Antibody recognition of a fungal Sm domain-containing protein

The target, a fungal Sm domain-containing protein, offers a site where nonpolar side chains, exposed backbone groups and lysine-rich loops lie close together. A binder has to cover the greasy parts while replacing the hydrogen bonds that the polar parts would otherwise make with water. The binder here is an antibody Fv, with VH and VL each numbered sequentially along the chain. Every structure is a model, and every statement about binding is a prediction drawn from the modeled interface, with nothing measured.

Target sequence: MSEFIGSRISLISKSDIRYVGTLVEINSEASTVSLDNVRSFGTEGRKGGKDEYPPSDVVYEQIVFRGSDVKDLRIEEPVKEKAQPAMPQDPAIIGVSL

Starting design: VH: EVQLEQSGAELMKPGASVKISCKATGYDVLFVRMEWIKQRPGHSLEWIGEILGFLDDTYYNEKVKGKVTFTADASSNTAYMQLSSLTSEDSAVYYCARLYLSETYWGQGTTLTVSS VL: DIELTQSPATLSVTPGDSVSLSCRASQSVSDDLHWYQQKSHESPRLLIKYADVRMSGIPSRFSGSGSGTDFTLSINSVETEDFGVYFCQQDYGLPITFGGGTKLDIK

Each mutant is made from the running best, initially the starting design, and is compared with it.

The first mutant swaps Y to R at position 50 and D to K at position 52 of VL, both in CDR-L2. VL Y50 hydrogen-bonds to target D16 and lies against K47, while VL D52 forms a salt bridge with target K50. The result is a predicted loss, and no reliable pose emerges. Two added positive charges beside a lysine-rich loop probably cause repulsion, although the swaps are not tested separately.

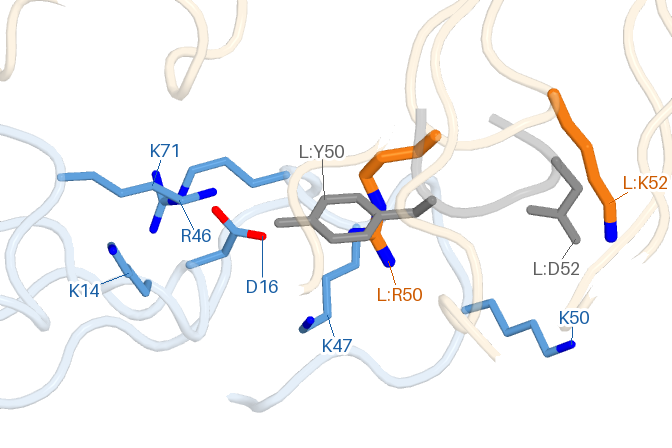
VL Y to R at position 50 and D to K at position 52 near target D16, K47 and K50, with old side chains gray, new ones orange and target residues blue. The close-ups each come from a single predicted structure, whose polar contacts are dashed; the description keeps to bonds found in a majority of the models.

In CDR-H3, a mutant swaps L to F at position 101 of VH, where the leucine makes no persistent target contact. Predicted binding is essentially unchanged. The ring reaches target D72, but a nonpolar group presumably gains little beside an aspartate. The running best keeps its leucine.

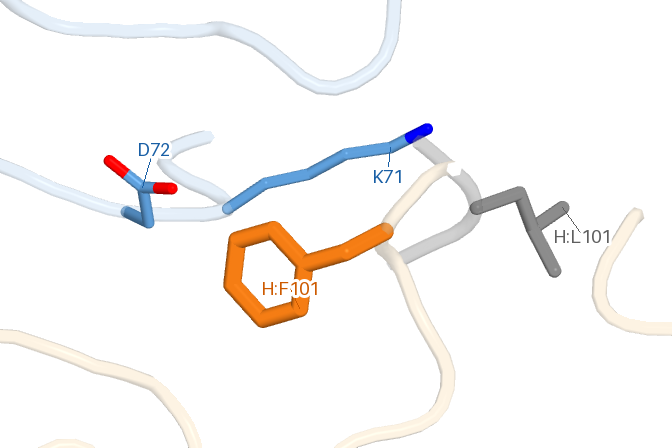
VH L to F at position 101, with target K71 and D72.

Another mutant swaps F to Y at position 31 of VH. This CDR-H1 phenylalanine sits against target F4, L73 and I75, and its backbone hydrogen-bonds to that of L73. The swap is predicted to destabilize the complex greatly, leaving no dependable pose. Only a hydroxyl has been added, which suggests that this nonpolar patch lacks either room or a polar partner for it.

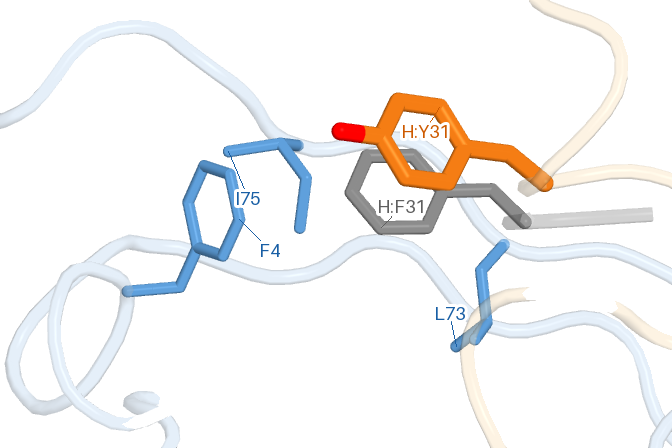
VH F to Y at position 31, with target F4, L73 and I75.

In CDR-H2, VH takes L to Y at position 52 and L to W at position 55. The leucines touch target V70 and G67, respectively. This mutant is predicted to bind far more weakly, and its placement is uncertain. Crowding by the larger rings is plausible, but either swap could be responsible.

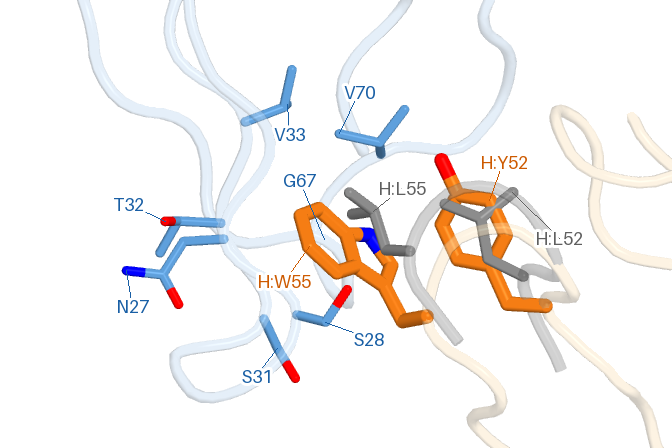
VH L to Y at position 52 and L to W at position 55, with target residues including V33, G67 and V70.

The next mutant combines F to Y at position 31 with Y to W at position 100, both in VH. F31 covers the target's nonpolar patch, and Y100 in CDR-H3 rests on target K71. A large predicted loss follows, without a trustworthy pose. Tyrosine at 31 does as much alone, so little can be learned about the tryptophan.

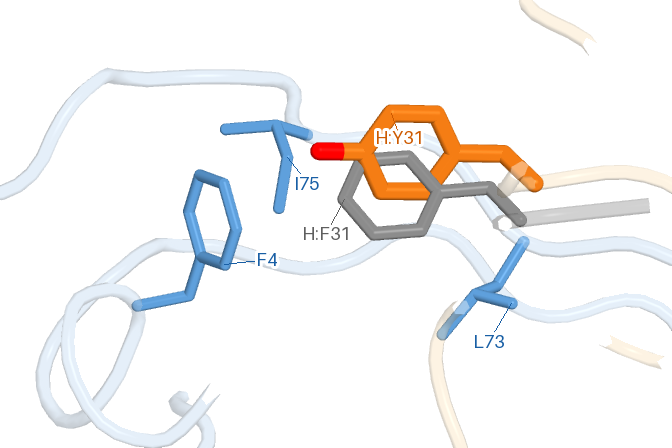
VH F to Y at position 31 in the double mutant, with target F4, L73 and I75.

A mutant spanning both chains swaps R to L at position 33 of VH and L to Y at position 94 of VL. VH R33 touches the like-charged target K14, donates hydrogen bonds to the backbone of G67 and V70, and pairs backbone to backbone with K71. VL L94 only grazes K14. The pair is predicted to destabilize the complex severely, and no clear pose is found. Leucine cannot replace the arginine's side-chain hydrogen bonds, a likely cost, though the tyrosine may also contribute.

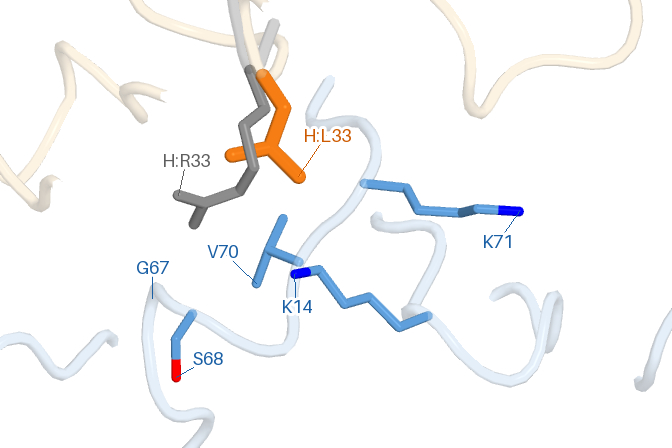
VH R to L at position 33, with target K14, G67, V70 and K71.

Back in CDR-H2, VH takes G to A at position 53 and L to I at position 55. G53 just brushes target M1, and L55 lies on G67. The mutant is predicted to bind more tightly and becomes the running best, carrying both swaps forward. A53 has no lasting contact, but I55 adds target I26 and V33 to G67, and VH F54 now reaches target L23. Isoleucine may fit this nonpolar surface better and alanine may restrain the loop, but their shares cannot be separated.

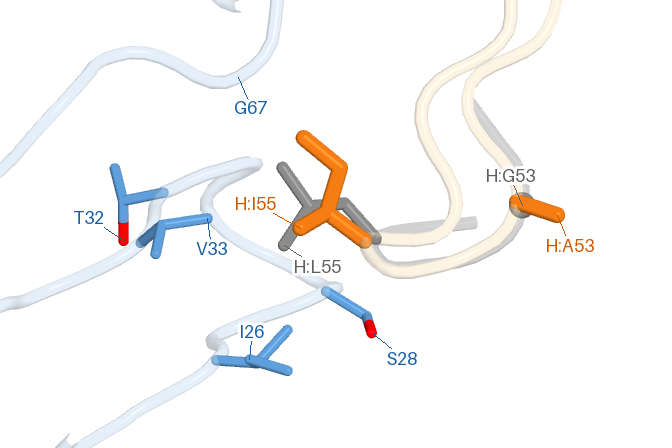
VH G to A at position 53 and L to I at position 55, with target I26, V33 and G67.

One residue along, a mutant swaps D to P at position 56 of VH, where the aspartate makes only glancing contact with target S28. This brings a large predicted gain, and the proline joins the running best. It scarcely touches S28 either, but the neighboring VH D57 now hydrogen-bonds to target S31 and lies against G67 and S68. Proline restricts the backbone, so it probably acts by holding the loop in a shape that presents D57 to the target.

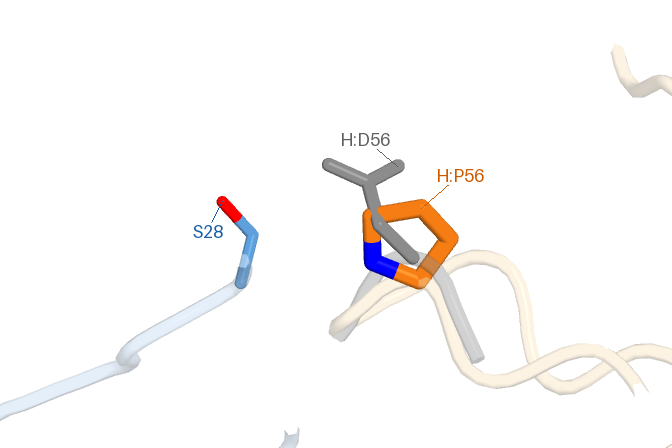
VH D to P at position 56, with target S28.

The following mutant swaps L to Y at position 30 and D to E at position 57 of VH. L30 has no consistent contact at this stage, while D57 has its newly made ones with target S31, G67 and S68. Together the swaps are predicted to destabilize the complex greatly. Y30 finds no steady partner. E57 keeps the bond to S31 and the contact with S68, gains a bond to the S68 backbone, and leaves G67. These modest changes do not explain so large a loss.

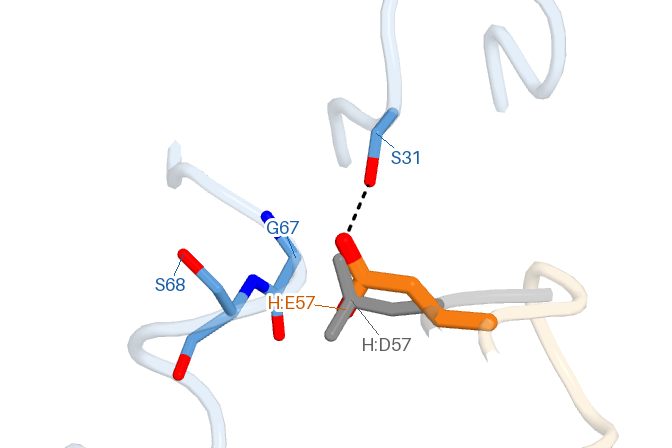
VH D to E at position 57, with target S31, G67 and S68.

In CDR-H1, VH takes F to L at position 31 and R to N at position 33. F31 covers target F4, L73 and I75, and R33 bonds to the backbone of G67, V70 and K71. The mutant is predicted to bind more weakly. Both backbone pairings survive, but L31 touches only L73, and VH D57 slips off target S68. N33 hydrogen-bonds to the backbone of V70 and K71 without reaching G67. The shorter side chains seem to preserve some of the right chemistry while covering less of the site.

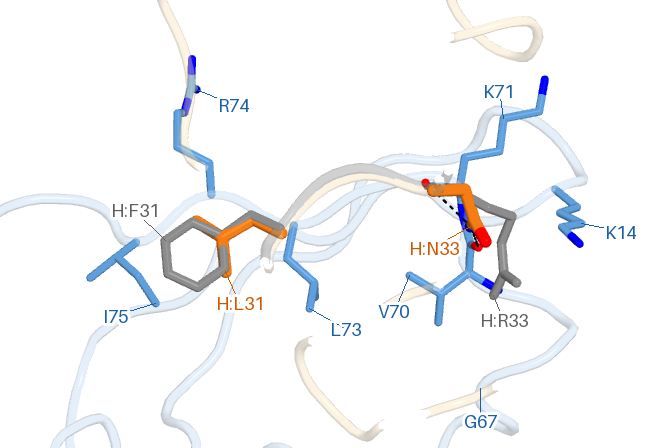
VH F to L at position 31 and R to N at position 33, with target G67, V70, K71, L73 and I75.

A single swap in VH, L to Y at position 52, replaces the leucine resting on target V70. The predicted loss is large. Tyrosine still touches V70, and VL Y50 gains target R46. However, VH V32 leaves target D72, VH R33 loses its backbone pairing with K71, and the salt bridge from VH E50 to target K14 breaks. The ring appears to push neighboring residues out of place, which would also fit the earlier double mutant containing it.

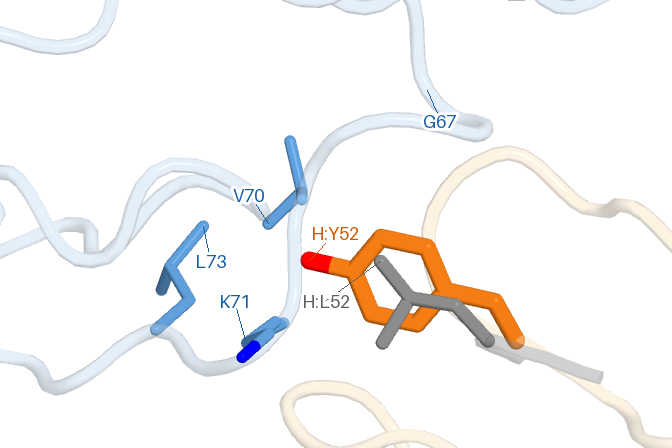
VH L to Y at position 52, with target G67, V70, K71 and L73.

Another VH mutant swaps D to S at position 28 and F to L at position 54. D28 has no regular target contact, whereas F54 spreads over target M1, F4, L23, I26 and L73. The combination is predicted to stabilize the complex, and both swaps enter the running best. S28 stays out of steady contact, and L54 retains only F4 and I26. Elsewhere VH F31 gains target R74, the VH R33 backbone bonds to D72, and VL Y50 reaches R46, while VH Y100 loses a backbone hydrogen bond to K71. The smaller residue at 54 may let CDR-H1 settle closer, though the serine could matter too.

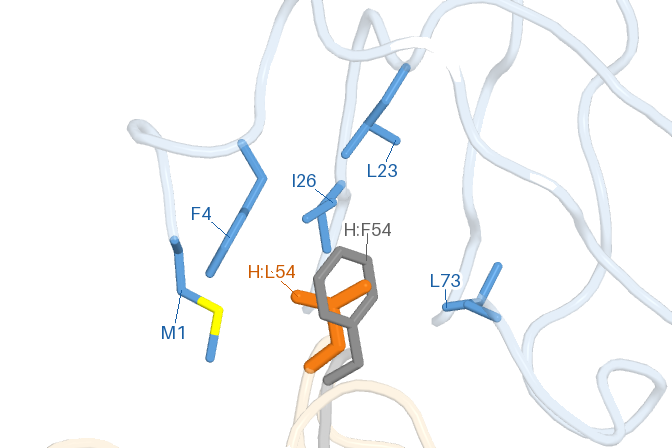
VH F to L at position 54, with target M1, F4, L23, I26 and L73.

VH next takes F to K at position 31 and L to F at position 52. F31 now touches target F4, L73, R74 and I75, and L52 still sits on V70. Much weaker binding is predicted, with no settled pose. A charge on the nonpolar patch and another ring at 52 are both plausible causes.

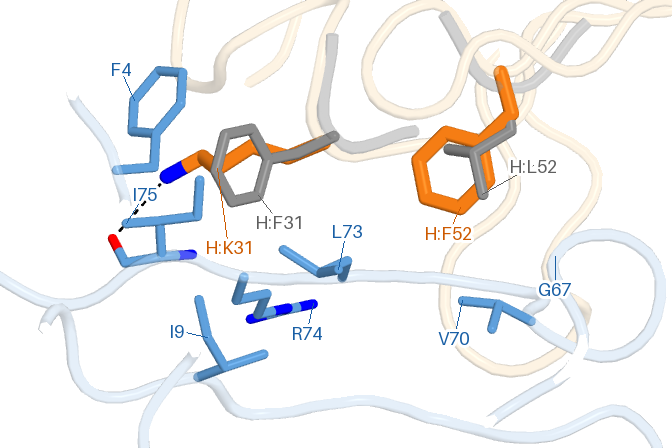
VH F to K at position 31 and L to F at position 52, with target F4, V70, L73 and I75.

A further mutant swaps F to N at position 31 and S to Q at position 102 of VH. F31 has the same partners as before, and S102 in CDR-H3 skims target R46. The outcome is a large predicted loss. Q102 remains marginal, while N31 keeps only its contact and backbone pairing with L73. VH L30 loses target F4, and VH V32 and R33 both lose D72. The small polar residue at 31 is the likelier cause, since it leaves much of the patch uncovered.

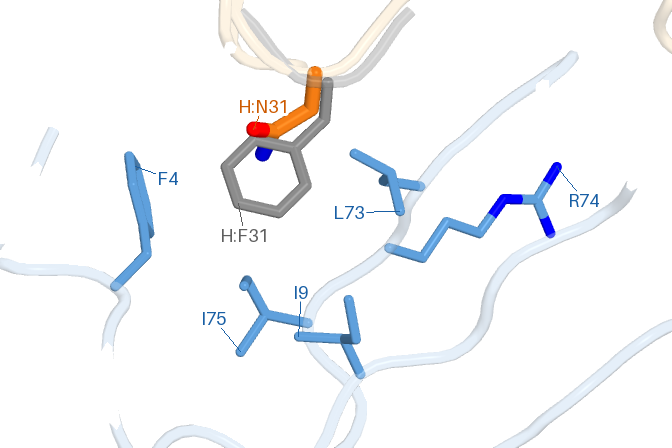
VH F to N at position 31, with target F4, L73, R74 and I75.

A single swap, R to I at position 33 of VH, replaces the arginine that lies near target K14 and hydrogen-bonds to G67, V70, K71 and D72. This mutant is predicted to bind far more weakly. Isoleucine touches V70 and K71 but makes none of those bonds. VH V32 loses target D72 and VH I55 loses G67, while contacts around S68 rearrange. The arginine's hydrogen bonds apparently outweigh any repulsion from K14, consistent with the milder loss in the mutant carrying asparagine here.

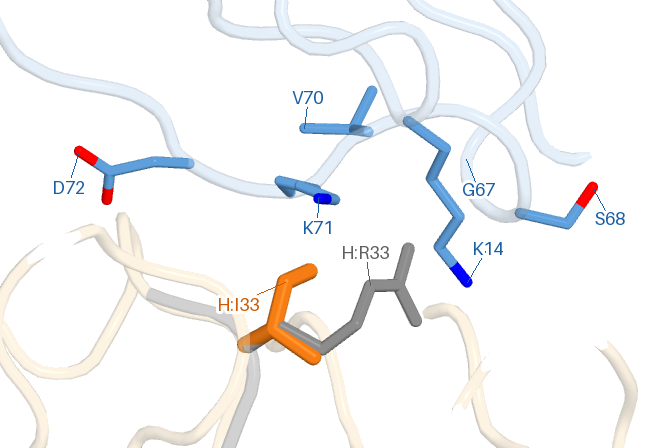
VH R to I at position 33, with target K14, G67, V70, K71 and D72.

The best design overall carries S28, A53, L54, I55 and P56 in VH, with VL unchanged. It is predicted to bind far more tightly than the starting design, and its interface is modeled with confidence.

Final design: VH: EVQLEQSGAELMKPGASVKISCKATGYSVLFVRMEWIKQRPGHSLEWIGEILALIPDTYYNEKVKGKVTFTADASSNTAYMQLSSLTSEDSAVYYCARLYLSETYWGQGTTLTVSS VL: DIELTQSPATLSVTPGDSVSLSCRASQSVSDDLHWYQQKSHESPRLLIKYADVRMSGIPSRFSGSGSGTDFTLSINSVETEDFGVYFCQQDYGLPITFGGGTKLDIK

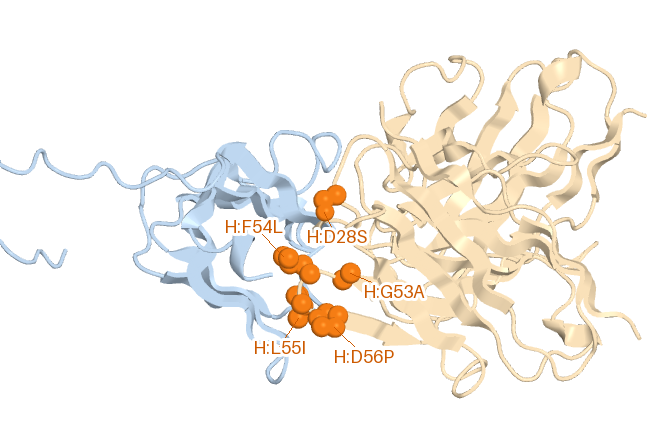
The final complex, with the target pale blue, the binder pale orange and side chains that differ from the start as orange spheres.

The predictions favor a binder that pairs CDR-H1 with the target strand from K71 to L73 and supports that pairing with two side chains. VH position 31 calls for phenylalanine against target F4, L73 and I75, and VH position 33 for a long hydrogen-bond donor, arginine, reaching the backbone of G67 and V70. In CDR-H2 they favor aliphatic residues, with L52 on target V70, L54 on F4 and I26, and I55 on I26 and V33, followed by P56 to shape the loop and D57 to meet target S31.

Around this core, the final model matches charges: VH E50 with target K14, VH R98 with target D72, and VL D31 and D52 with target K50. Of these, only VL D52 is varied, and never alone. The predictions argue against polar or charged side chains at VH 31, aliphatic ones at VH 33, aromatic rings at VH 52, and added positive charge in CDR-L2. They also show that touching more target residues need not improve a design, and that a residue at the margin can matter greatly, probably by positioning its neighbors.